# Designing a minibinder for ribonuclease H

A tryptophan on a β-strand of ribonuclease H, an enzyme that cuts the RNA of RNA–DNA hybrids, offers both its ring and its backbone to a binder. Our 63-residue minibinder meets it with a loop and lays two helices across the neighboring surface. All structures and binding outcomes here come from computation, not experiment.

Target: MTEIVEIFTDGACRGNPGPGGWGALLCYQGREKTLSGAESKTTNNRMELMAAIRALETLKRPCRVHLTTDSQYLRQGITCWLSNWKRRGWKTANRQPVKNIDLWQRLDQVAAQHRIEWFWVRGHEGHPGNERADALARSAITNGEEK

Starting binder: QAGRPPDVEPIGSGMSKRESARSLIESIRERLVQLARTTSPEDRRSIRAKIASLLEQLEEVLQ

Computed backbone of the complex, before any changes:
Amino acid sequence: MTEIVEIFTDGACRGNPGPGGWGALLCYQGREKTLSGAESKTTNNRMELMAAIRALETLKRPCRVHLTTDSQYLRQGITCWLSNWKRRGWKTANRQPVKNIDLWQRLDQVAAQHRIEWFWVRGHEGHPGNERADALARSAITNGEEK
Amino acid sequence: QAGRPPDVEPIGSGMSKRESARSLIESIRERLVQLARTTSPEDRRSIRAKIASLLEQLEEVLQ
Repeated sequence: MTEIVEIFTDGACRGNPGPGGWGALLCYQGREKTLSGAESKTTNNRMELMAAIRALETLKRPCRVHLTTDSQYLRQGITCWLSNWKRRGWKTANRQPVKNIDLWQRLDQVAAQHRIEWFWVRGHEGHPGNERADALARSAITNGEEK
Repeated sequence: QAGRPPDVEPIGSGMSKRESARSLIESIRERLVQLARTTSPEDRRSIRAKIASLLEQLEEVLQ
């Protein structure tokens, strides 16, 4: 049986731009690992991307991954935008630069190292993994501000 | 009454503009409900930032 790494990610930001944080929970074979980080001036969309990127980057070998997010931004990128951007040389249909291209390219590169199934959750309440990832993201902001 | 269980949906092939807009509108509604039930000023700022992001995405879909 191939075991799956379960990953739950979320981002948070107290402005646009503003202080932001990201959080991830990784579960494998009954063990848990948490990751988080903060940035003083960022956006919610960048923090949602960063959570997924950093969670995947911590994996030391190719894995089967189930990654769950409540991010519509990440959902749209995975579902629609990424394949079109790659075909068009990383330009939008209107030939504008891709917003957050640095993080989208980073996500694409690290995601290619693994066999990932992506999941989206509606409504933040009641999904324990995503609630924990959200708490990690928000705590990262607060801990950074206390310094 | 008891809350509804969270929906976990596989992220699959593409969504139409209409489907994307409807999904974004629902996410905005859910965040507004969350905001109405949240008292922490820091948490309220975080929820408002998520709403702002969703509104930006909705505007782009509707162009």

Each candidate mutates the parent, the best binder so far, and is compared with it.

## Candidate 1

Binder Glu30 touches target Arg122, Glu42 touches target Arg14, Ser53 hydrogen-bonds to target Asn45, and Gln57 rests on target Gln72 and Tyr73. What do E30R, E42N, S53M and Q57F do together?

Result: Predicted binding is sharply reduced, and the parent stays. No reliable pose emerges. Charge repulsion at 30 and crowding at 53 are plausible but unseparated causes.

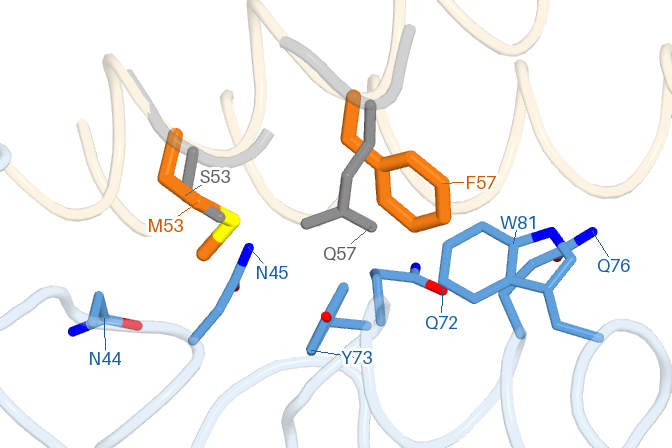
Q57F and S53M near target Asn45, Gln72 and Tyr73, with old side chains gray, new ones orange and target residues blue. Here and below, any dashes link polar atoms that lie close in one sampled model; the text follows the consensus of the predictions, so the two can differ.

## Candidate 2

Binder Glu9 forms a salt bridge with target Arg75 and pairs backbones with target Trp120. How does E9M fare alongside E30Q and Q57E, at the positions touching target Arg122 and Tyr73?

Result: The trio is predicted to diminish binding and is dropped. Met9 loses the bridge, Gln30 shifts to target Gly123 and Glu125, and Glu57 bonds to target Asn45. Binder Lys50 and Ser53 lose hydrogen bonds to target Asn44 and Asn45, which may contribute.

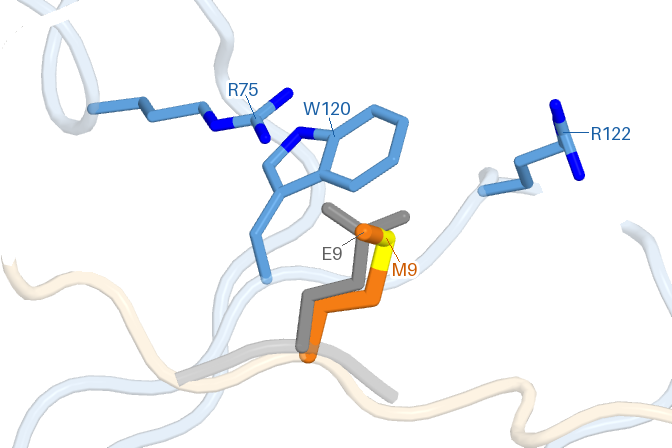
E9M with target Arg75, Trp120 and Arg122.

## Candidate 3

Binder Glu56, in the second helix, hydrogen-bonds to target Asn16. What happens when E56Q removes its charge?

Result: Predicted binding is reduced, so Glu56 stays. Gln56 finds no lasting partner, suggesting that the carboxylate holds this contact better than an amide.

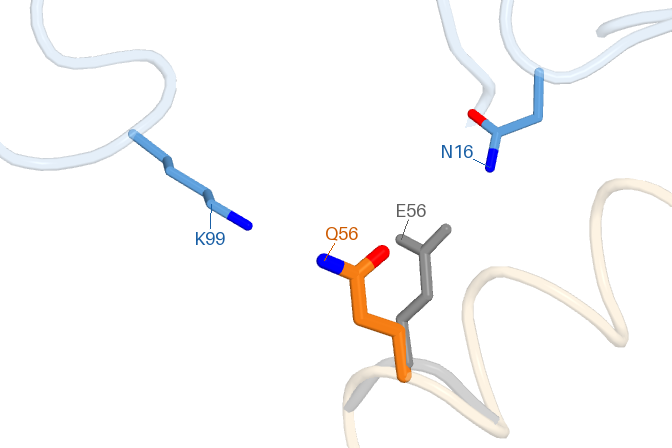
E56Q with target Asn16 and Lys99.

## Candidate 4

Binder Ser46, in the second helix, grazes target Ala12, Cys13 and Arg14. What does S46I change?

Result: It is predicted to boost binding and is carried forward. Ile46 packs against target Ala12, Arg14, Arg138 and Ile141, probably filling space that serine leaves open. Arginine's carbon stem can serve as a hydrophobic surface.

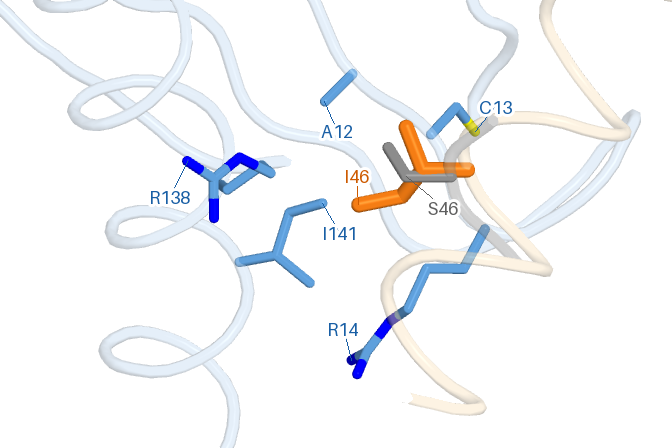
S46I with target Ala12, Arg14, Arg138 and Ile141.

## Candidate 5

Binder Pro10 lies on target Phe119, Glu30 pairs with target Arg122, and Ser53 bonds to target Asn45. What follows from P10R, E30D and S53A?

Result: Predicted binding is improved, and all three enter the parent. Arg10 adds a salt bridge to target Glu117, Asp30 keeps its bridge, and Ala53 gives up the hydrogen bond. Any of them could drive the gain.

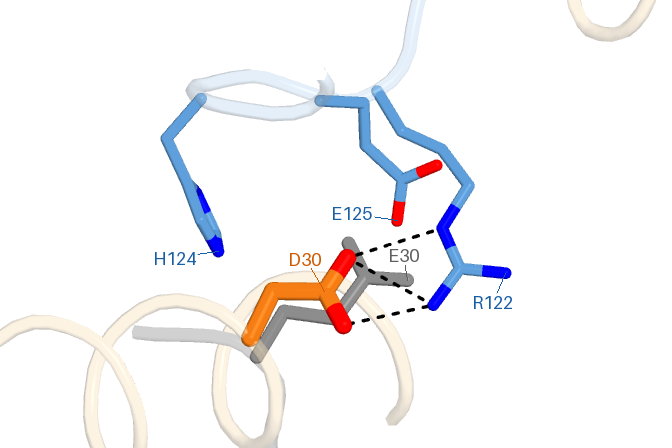
E30D with target Arg122, His124 and Glu125.

## Candidate 6

Binder Ala52 only brushes target Asn16. Does a hydroxyl from A52S matter?

Result: Predicted binding is essentially unchanged, so Ala52 stays. Ser52 bonds to that asparagine, perhaps merely replacing a bond to water.

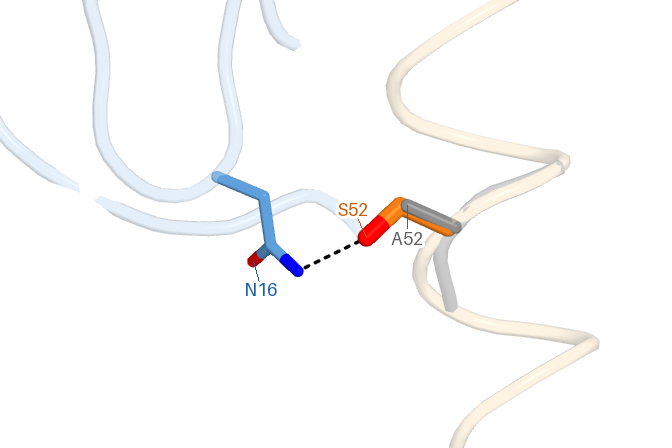
A52S with target Asn16.

## Candidate 7

Binder Glu60, late in the second helix, has no stable partner. What about E60M?

Result: The parent stands, with predicted binding about level. Met60 makes no lasting contact either.

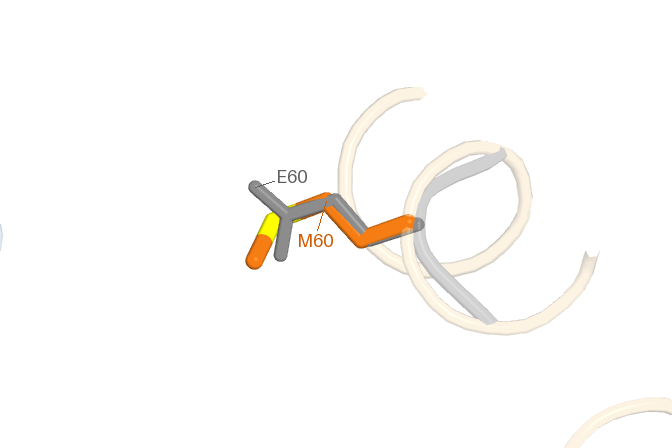
E60M, with no target residue near enough to draw.

## Candidate 8

In the binder's loop, Glu9 and Arg10 bridge to target Arg75 and Glu117, while Ser13 skims target Thr79. What do E9Q, R10S and S13N do?

Result: Little changes in predicted binding, and none is kept. Both bridges vanish, though Gln9 hydrogen-bonds to the arginine. Backbone pairing and aromatic packing survive and may be what chiefly holds this loop.

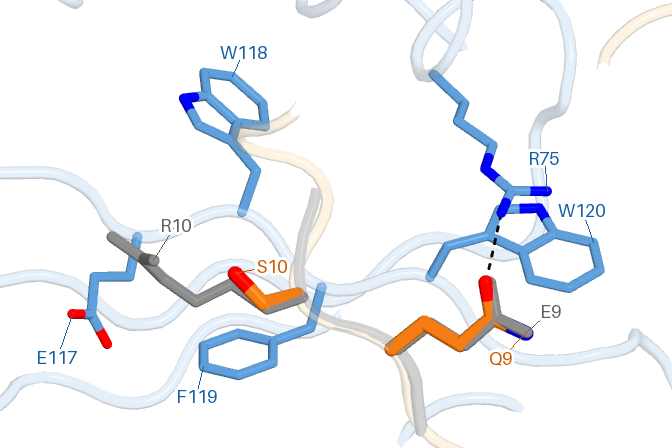
E9Q and R10S with target Arg75, Glu117, Phe119 and Trp120.

## Candidate 9

Binder Glu9 and Glu42 pair with target Arg75 and Arg14, Gln57 contacts target Gln72, Tyr73 and Trp81, and Glu60 is free. How do E9V, E42D, Q57D and E60M combine?

Result: The set is predicted to boost binding and becomes the parent. Val9 stays on target Trp120 without a salt bridge, while Asp42 keeps its own bridge. Asp57 bonds to target Asn45 and packs on Tyr73, and Met60 reaches target Trp81 and Trp85. Since E60M alone was neutral, the shorter residue at 57 may give it room.

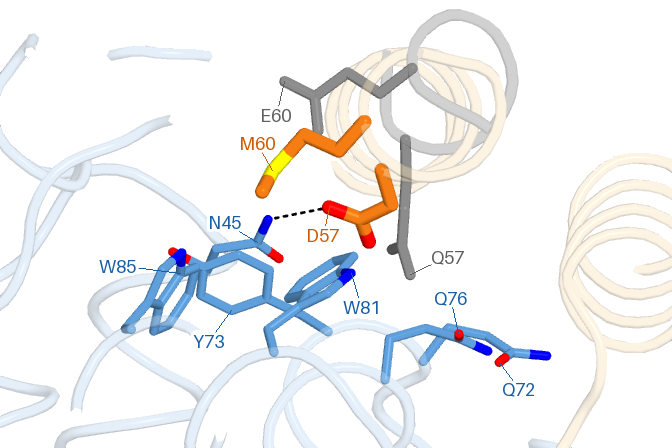
Q57D and E60M with target Asn45, Tyr73, Trp81 and Trp85.

## Candidate 10

Binder Val9 packs and pairs backbones with target Trp120. What does the ring of V9F change?

Result: Predicted binding holds roughly steady, and Val9 remains. Phe9 makes the same contacts; backbone pairing asks little of the side chain.

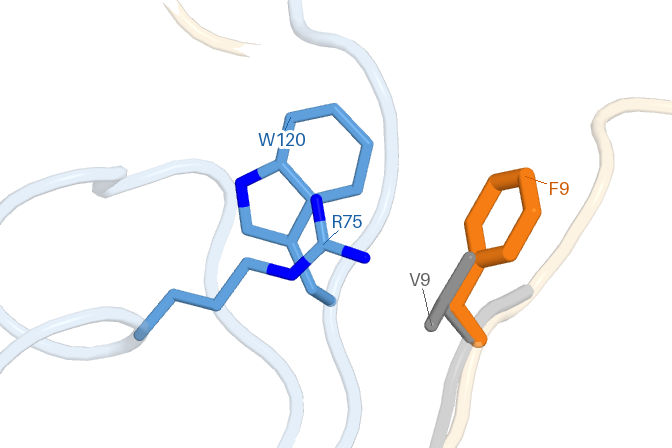
V9F with target Arg75 and Trp120.

## Candidate 11

Binder Ile11 nestles among target Arg75, Ile78, Trp118, Phe119 and Trp120. Ser27 and Asp57 bond to target Gln72 and Asn45, respectively. What comes of I11L, S27A and D57K?

Result: They are predicted to diminish binding greatly and are discarded. Leu11 trades target Ile78 for Thr79, and both hydrogen bonds disappear. Lys57 takes over from binder Met60 on target Trp81, possibly displacing it, but no single cause is isolated.

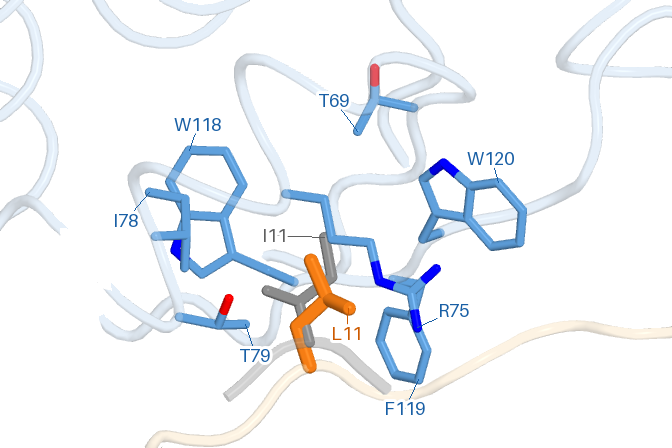
I11L with target Ile78, Thr79, Trp118 and Trp120.

## Candidate 12

Binder Arg10 pairs with target Glu117, Ser23 bonds to target Gln72 and Arg75, Leu24 covers target Gln72 and Gln76, and Asp57 bonds to target Asn45. What about R10K, S23N, L24D and D57E?

Result: Predicted binding is reduced, leaving the parent in place. Lys10 keeps the bridge, but Asn23 loses its bonds, and Asp24 and Glu57 turn to bond with target Gln76. These bonds apparently cannot repay the lost contacts, including binder Met60's with target Trp81.

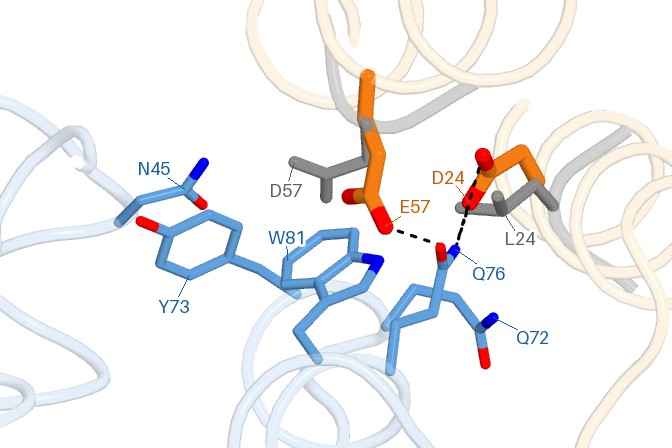
D57E and L24D with target Asn45, Gln72, Gln76 and Trp81.

## Candidate 13

Binder Val8 rests on target Phe119 and Val121. Does the extra carbon of V8I count?

Result: Predicted binding is much the same, so Val8 stays. Ile8 touches the same pair, and either size seems to fit.

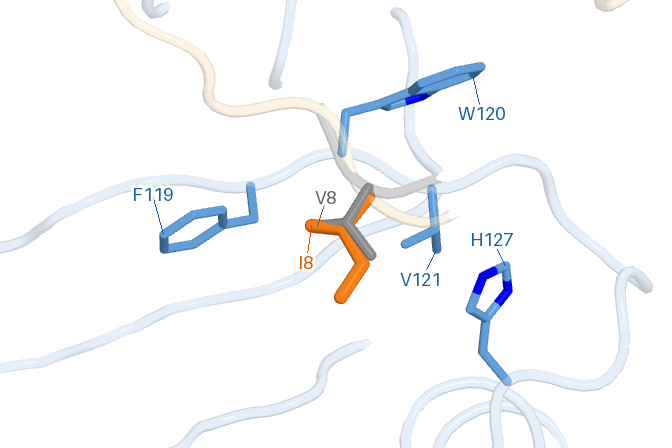
V8I with target Phe119 and Val121.

## Candidate 14

Binder Met60 spans target Trp81 and Trp85. How does M60L compare?

Result: No clear change in binding is predicted, and Met60 stays. Leu60 touches only the first tryptophan, suggesting that the second is dispensable.

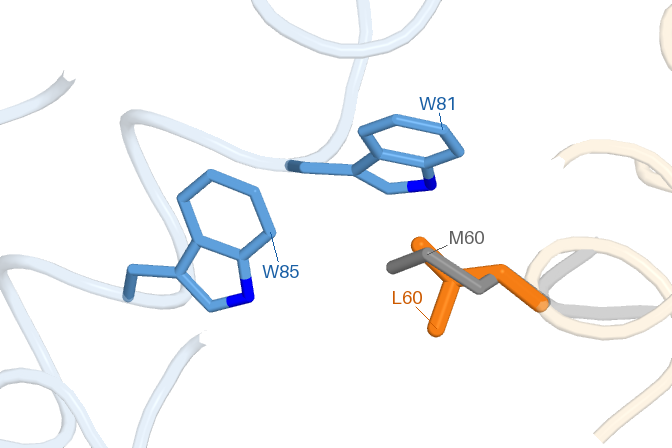
M60L with target Trp81 and Trp85.

## Candidate 15

Binder Ile11 sits between target Ile78 and Trp120, Ala49 touches target Gly15, and Ala52 brushes target Asn16. What do the larger I11F, A49L and A52L do?

Result: Predicted binding is about unchanged, and the set is left behind. Phe11 adds target Thr69, Leu49 adds target Arg14, and Leu52 has no partner. Binder Asp42 loses its salt bridge, so gains and losses may cancel.

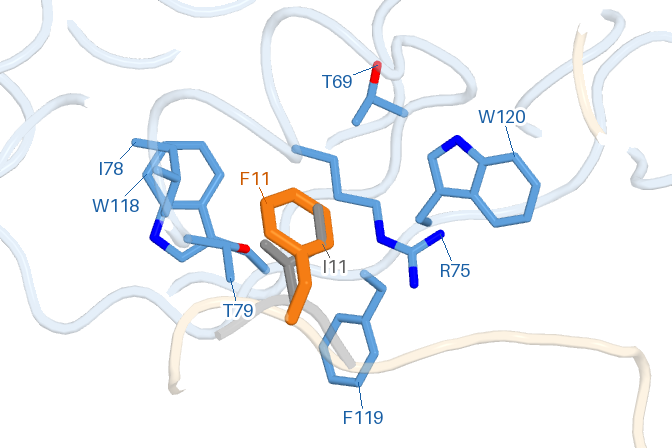
I11F with target Thr69, Ile78, Trp118 and Trp120.

## Candidate 16

Binder Ala53 lightly touches target Asn16, Asn44 and Asn45. What is the effect of A53L?

Result: It is predicted to diminish binding severely and is rejected. Leu53 packs on all three, while binder Asp57 loses target Asn45 and Tyr73. Bulk here probably wedges the helix away, consistent with candidate 1's methionine.

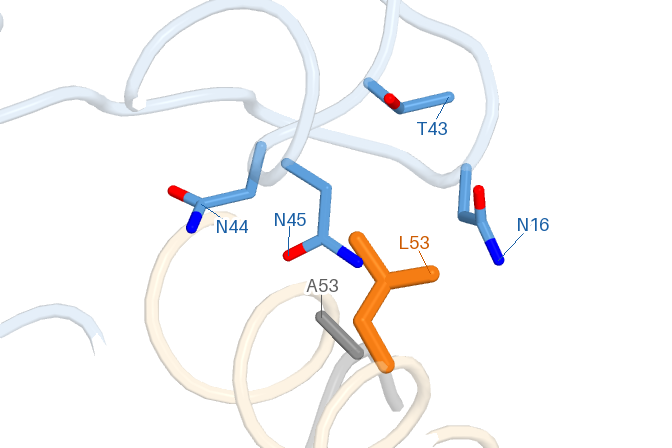
A53L with target Asn16, Asn44 and Asn45.

## What this target wants

The best design is candidate 9, carrying E9V, P10R, E30D, E42D, S46I, S53A, Q57D and E60M. Its modelled interface is confident, and its predicted binding is much improved over the start.

Final binder: QAGRPPDVVRIGSGMSKRESARSLIESIRDRLVQLARTTSPDDRRIIRAKIAALLEDLEMVLQ

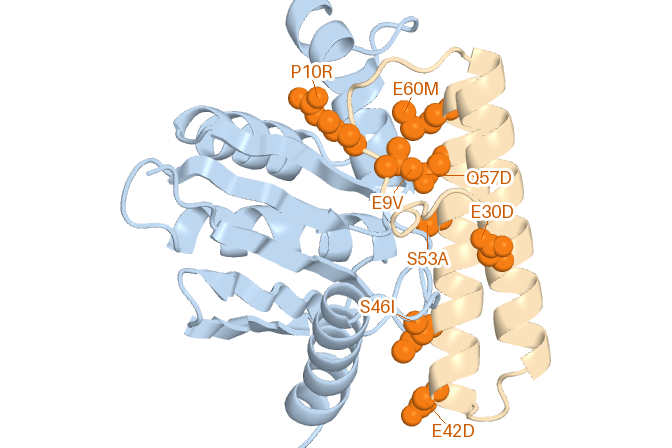
The final complex, with the target pale blue, the binder pale orange and mutated side chains as orange spheres.

The predictions favor a loop whose positions 9 and 11 pair backbones with target Trp120 and Trp118, with hydrophobic side chains at 8 and 11. Its salt bridges appear optional.

In the first helix, the favored design keeps Ser23, Leu24 and Ser27 against target Gln72, although none is tested alone. Binder Asp30, Arg31, Asp42 and Lys50 complement target Arg122, Asp70, Arg14 and the Asp10–Glu48 pair, respectively.

The clearest preferences lie in the second helix: hydrophobic isoleucine at 46, a small residue at 53 and glutamate at 56. Aspartate at 57, with methionine or leucine at 60 against target Trp81, also suits the models. They argue for avoiding bulk at 53, glutamine at 56 and, less certainly, long side chains at 57.